Side-chain replacements in an antibody against an alpha/beta hydrolase

The starting design was an antibody Fv that sat across helices, strands and loops of an alpha/beta hydrolase, making most of its contacts through the heavy chain. All structures and binding effects described here were computed, not measured in a laboratory.

Target sequence: MWKLICFRQRLKRANTPEFLGYWFFCLNVLEGLTMNAIIFHGSAPHATANKFWYQNISNSLINHGISSIVVNLPQLDQEPLTDTLEKINKMDLEFTKDTILIGHSAGTNIIFALLEQHLETPVRAVYLIAGYSQPNGMKHTTLKESYDWTTIKNNAKEFFILNSFNDPFKCDEKQGKVLFDHLGGTLILRNDGHFMQKHQPLLLTLLNQY

Starting design: VH: QVQLQESGPGLVKPSETLSLTCTVSGFSIYNAFWHWVRQAPGKGLEWLGVIVASGLTHYNTPFTSRLTISVDTSKNQFSLKLSSVTAADTAVYYCARRRYGYLDHWGQGTLVTVSS VL: EIVLTQSPDFQSVTPKEKVTITCRASQSVDDSLHWYQQKPDQSPKLLIKHASTLQSGIPSRFSGSGSGTDFTLTINSLEAEDAATYYCQQGGSSTWTFGQGTKLEIK

Numbering runs sequentially along each chain, without an antibody numbering scheme. Heavy Phe33 and Val52 rested against the target's hydrophobic Phe25 and Ile62, while CDR-H3 lay along the target strand holding Ser67 and Ile69. Heavy Tyr100 and Tyr102 joined light Lys49 and His50 around target Glu94. Each mutant was built on the best design so far, called the baseline, and compared with it.

The first mutant carried heavy L56N in CDR-H2, where leucine had leaned on target Tyr22 and Phe25. According to the structural model, it greatly decreased binding. No reliable pose emerged, but a small polar amide was probably a poor partner for two aromatic rings.

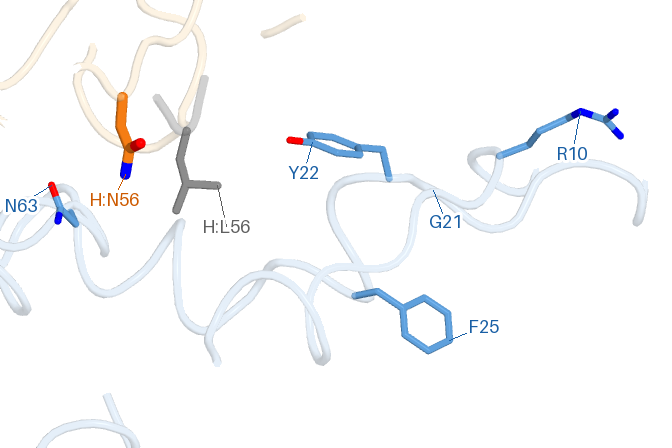
Heavy L56N near target Tyr22 and Phe25, with the old side chain gray, the new one orange and target residues blue. In every panel, a dashed line is a polar contact in that particular model; the text follows the consensus of the predictions, so the two can differ.

Next came heavy R98M and R99V in CDR-H3, with light W96I in CDR-L3. Heavy Arg98 had grazed target Val29, Leu33 and Gly65, heavy Arg99 had met target Ile69 and made a backbone hydrogen bond to Ser67, and light Trp96 had no lasting target contact. Predicted engagement faded sharply. The placement was uncertain, and no single replacement could be blamed.

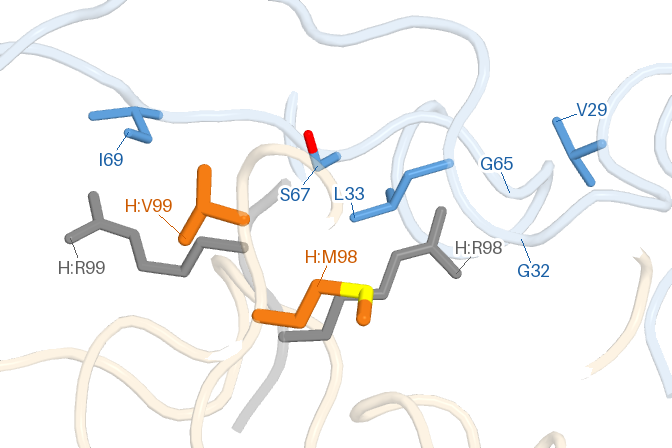
Heavy R98M and R99V with target Val29, Ser67 and Ile69.

Heavy T57S in CDR-H2 was paired with heavy Y100N in CDR-H3. The threonine had brushed target Gln9, Tyr22 and Phe25, while the tyrosine had covered target Asn36, Ile69 and Glu94, hydrogen bonding to the last one's backbone. Computed binding deteriorated severely versus the baseline, leaving no trustworthy contacts. Losing the broad ring was a plausible cause, though not an isolated one.

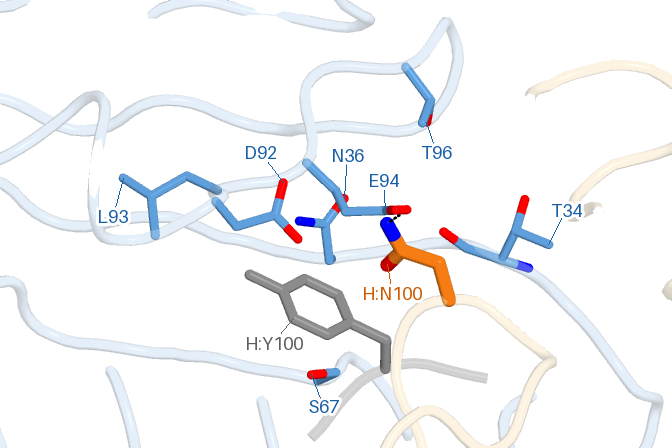
Heavy Y100N beside target Asn36 and Glu94.

Another mutant combined heavy A32W in CDR-H1, heavy R98Y and light W96Y. The alanine had just reached target Ile62, and the other two residues had little or no target contact. With these introduced, the model showed much looser binding and no settled pose. The added heavy-chain rings may have crowded the loops.

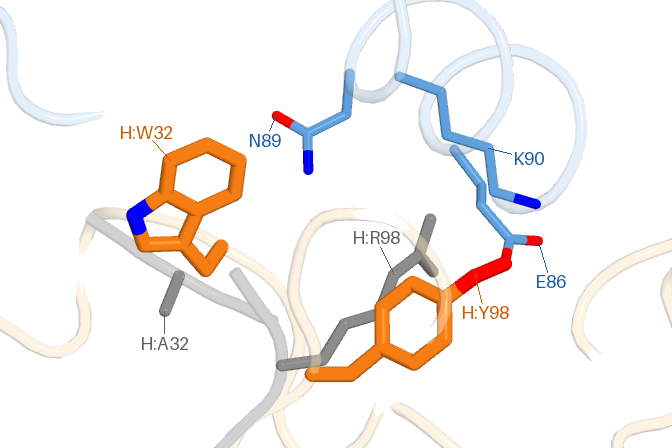
Heavy R98Y and A32W with target Glu86, Asn89 and Lys90, the old binder overlaid on the new pose.

Heavy S54P and H58F both altered CDR-H2, where serine had hydrogen bonded to target Asn63 and histidine had rested on target Leu30. The structural model indicated a large decrease in binding and could not place the antibody reliably. Proline lacks the hydroxyl and restricts the backbone, which made it a reasonable suspect.

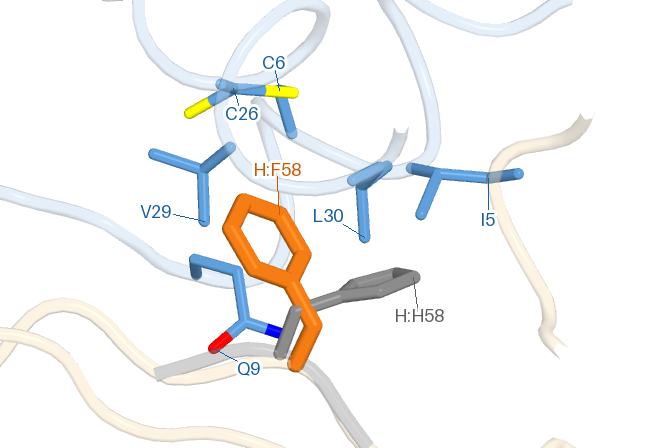
Heavy H58F near target Cys26 and Leu30, the old binder overlaid on the new pose.

Heavy N31I changed a CDR-H1 residue that had skimmed target Gln55, Asn59, Ile62 and Ser68. This variant's engagement was predicted to fall steeply. Its contacts were unresolved, but a branched hydrophobic side chain may have suited this mostly polar edge poorly.

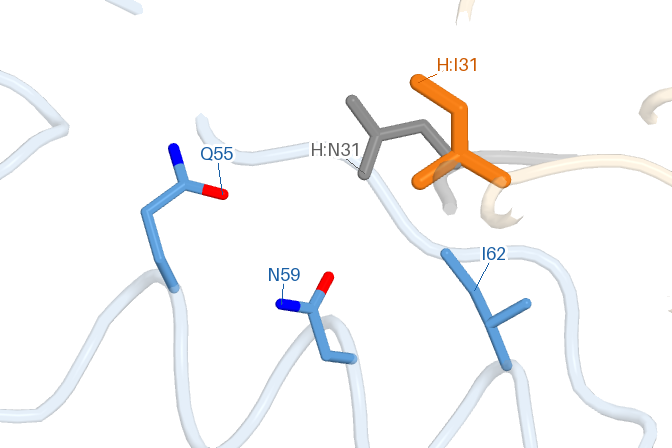
Heavy N31I beside target Gln55, Asn59 and Ile62.

Heavy R98I, Y100L and G101L put aliphatic side chains into CDR-H3. Of the old residues, only the tyrosine had substantial contacts, around target Asn36 and Glu94. Modelled binding dropped far below the baseline, which was still the starting design. With no dependable pose, a lost ring, a lost charge and reduced loop flexibility all remained possible explanations.

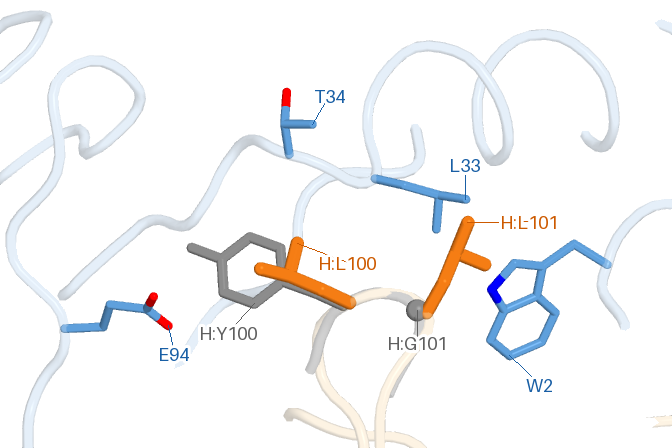
Heavy Y100L and G101L with target Leu33, Thr34 and Glu94, the old binder overlaid on the new pose.

Heavy T57S and H58F were then combined, replacing the threonine near target Tyr22 and the histidine on target Leu30. With this pair introduced, predicted binding was tighter, and the mutant became the baseline. Heavy Ser57 hydrogen bonded to target Arg13 and, through its backbone, to Tyr22. Heavy Phe58 spread across target Ile5, Gln9, Cys26 and Leu30, plausibly burying more hydrophobic surface. Either could have helped, and the result pointed toward heavy Y100N and S54P as the earlier liabilities.

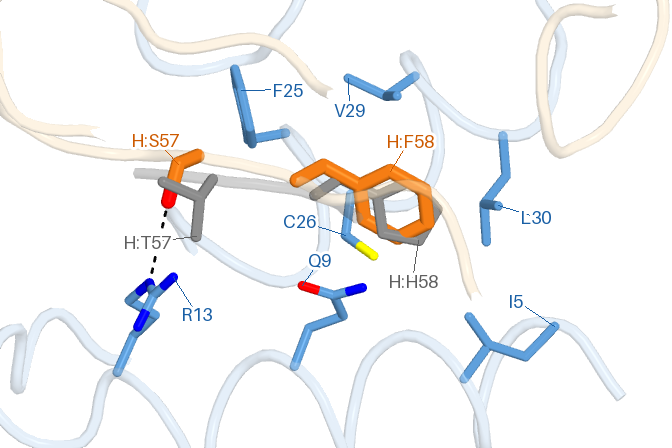
Heavy H58F and T57S with target Gln9, Arg13, Cys26 and Leu30.

The next mutant brought together heavy Y30N in CDR-H1, heavy F58L and light S56R in CDR-L2. The tyrosine had lain on target Asn59, the phenylalanine on the patch around target Cys26, and the serine just within reach of target Asp92. According to the model, binding increased, and all three were carried forward. Heavy Asn30 made only glancing contact, while heavy Leu58 traded target Ile5 for Val29. Light Arg56 lay against target Lys90 and Asp92 and hydrogen bonded to the Lys90 backbone. Its reach and positive charge probably suited that acidic neighbor, although credit could not be assigned individually.

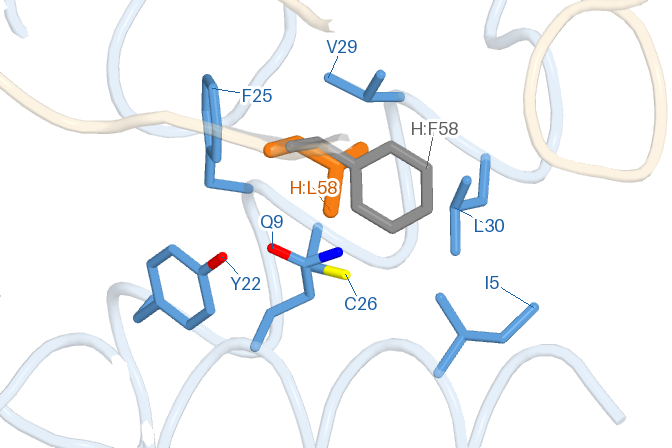
Heavy F58L among target Gln9, Cys26, Val29 and Leu30.

Heavy Y100K replaced the ring that now rested on target Asn36 and Glu94. The variant's computed engagement weakened, so tyrosine stayed. Lysine formed hydrogen bonds with target Asn36, Thr96 and the Thr34 backbone, but left Glu94. Extra polar contacts from a flexible chain apparently did not make up for aromatic packing.

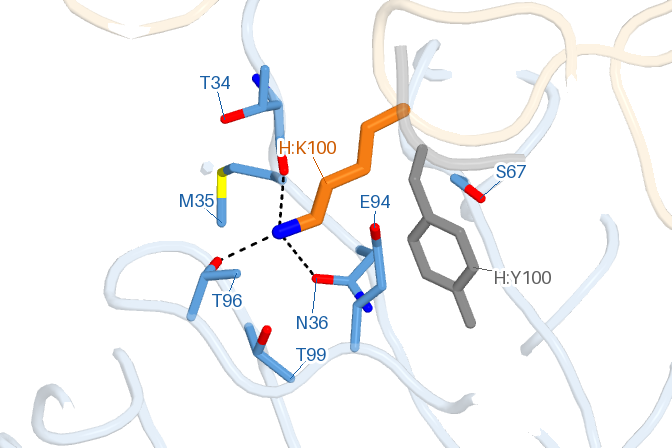
Heavy Y100K with target Thr34, Asn36, Glu94 and Thr96.

Heavy L58V shortened the side chain touching target Gln9, Cys26, Val29 and Leu30. Predicted binding held about steady versus the baseline, and leucine was retained. Valine exchanged target Val29 for Phe25 and kept the rest, suggesting that this patch accepted more than one hydrophobic shape.

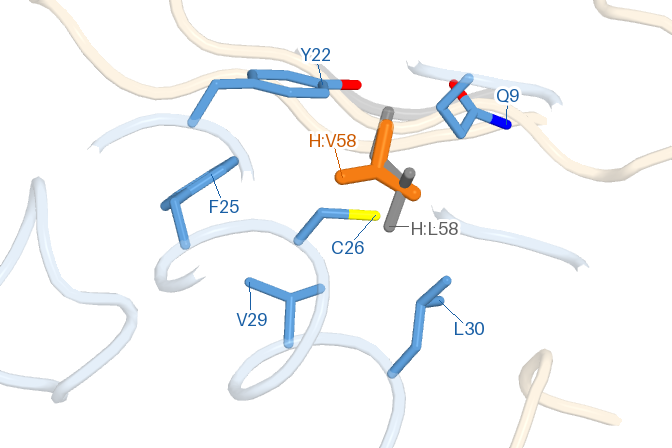
Heavy L58V near target Phe25, Cys26, Val29 and Leu30.

Heavy L56Y replaced a leucine then contacting target Phe25 and Asn63. Introducing it gave tighter modelled binding and a new baseline. Tyrosine settled against target Gly21, Tyr22 and Phe25 and hydrogen bonded to the Tyr22 backbone. Glycine leaves room on a helix surface, and the ring probably filled it while supplying a polar tip. Asparagine had offered polarity without that bulk.

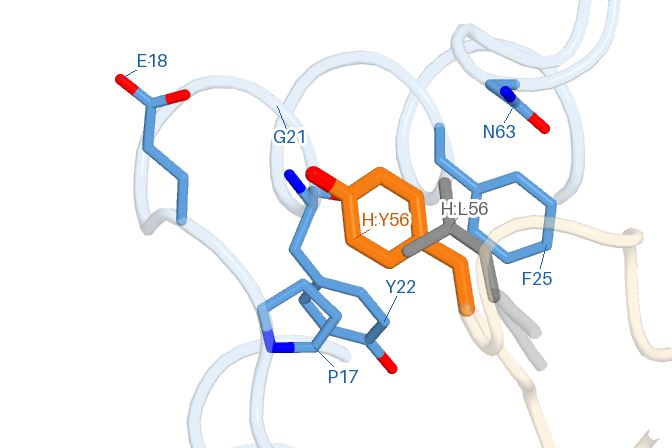
Heavy L56Y beside target Gly21, Tyr22 and Phe25.

Heavy N30Y and L58P changed the asparagine grazing target Asn59 and Ile62 and the leucine on the target Cys26 patch. The structural model predicted greatly decreased binding, with no clear pose. Because tyrosine had been accommodated at heavy position 30 before, distortion of CDR-H2 by proline seemed the likelier cause.

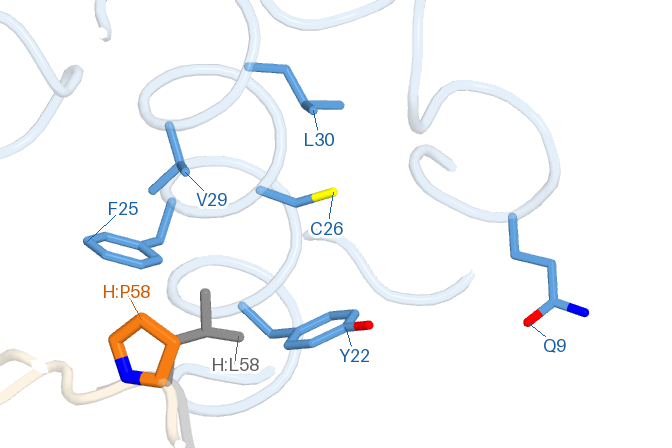
Heavy L58P with target Cys26, Val29 and Leu30.

Heavy R98P replaced an arginine that only brushed target Val29. Expected engagement faded drastically, and the pose became uncertain. That faint contact did not explain the loss; the arginine may have supported a CDR-H3 shape that proline could not.

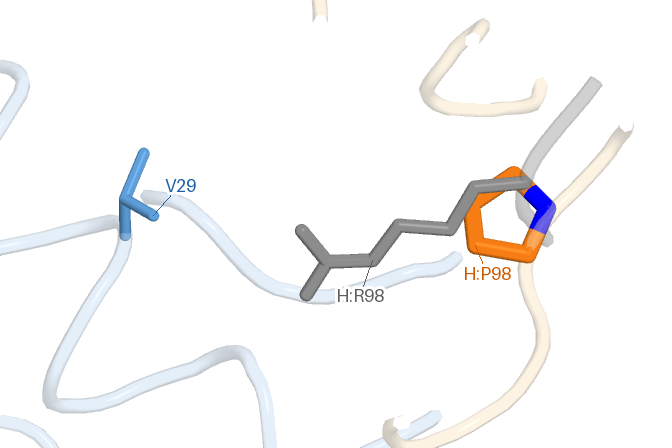
Heavy R98P near target Val29.

Heavy Y59I altered a CDR-H2 residue whose ring lay on target Arg13 and whose backbone hydrogen bonded to target Gln9. Computed binding stayed roughly level with the baseline, so tyrosine remained. Isoleucine lost the packing but kept the backbone bond, suggesting that the ring contributed little.

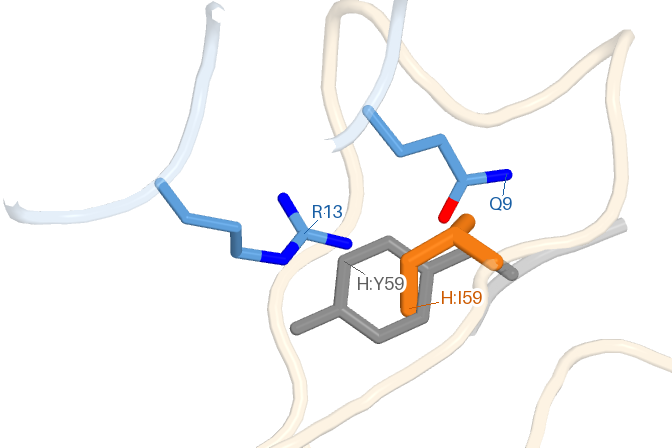
Heavy Y59I with target Gln9 and Arg13.

The best design overall was the baseline established by heavy L56Y. It differed from the start by heavy Y30N, L56Y, T57S and H58L and light S56R, and was predicted to bind far better, with a confidently modelled interface.

Final design: VH: QVQLQESGPGLVKPSETLSLTCTVSGFSINNAFWHWVRQAPGKGLEWLGVIVASGYSLYNTPFTSRLTISVDTSKNQFSLKLSSVTAADTAVYYCARRRYGYLDHWGQGTLVTVSS VL: EIVLTQSPDFQSVTPKEKVTITCRASQSVDDSLHWYQQKPDQSPKLLIKHASTLQRGIPSRFSGSGSGTDFTLTINSLEAEDAATYYCQQGGSSTWTFGQGTKLEIK

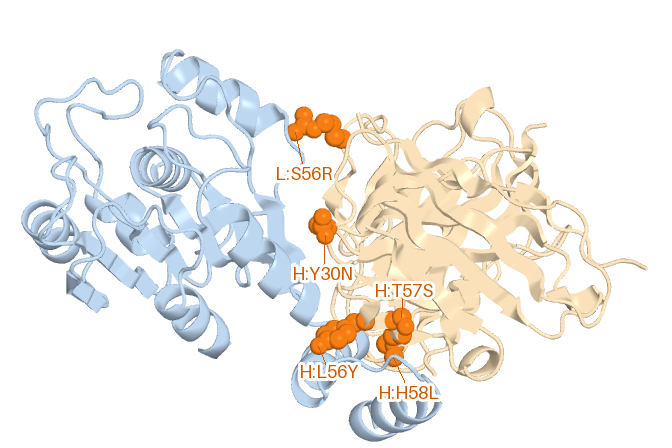
The final complex, with the target pale blue, the binder pale orange and side chains that differ from the start as orange spheres.

The predictions favored a binder that covered the target's helical face from Gly21 to Leu30, with tyrosine at heavy 56 and a hydrophobic residue such as leucine or valine at heavy 58. Heavy Phe33 and Val52, never varied, supplied neighboring nonpolar packing, while heavy Ser54 and the backbones of heavy Ser57, Tyr59 and Arg99 provided hydrogen bonds. Around target Glu94 and Asp92, the preferred design used heavy Tyr100 and Tyr102, light His50, and positive charges at light Lys49 and Arg56.

The predictions argued against a small polar residue at heavy 56, giving up the ring at heavy 100, and isoleucine at heavy 31. Every mutant that introduced proline or replaced heavy Arg98 also fared badly, though most carried other changes. Sparse contact with the target did not mean that a residue was free to change.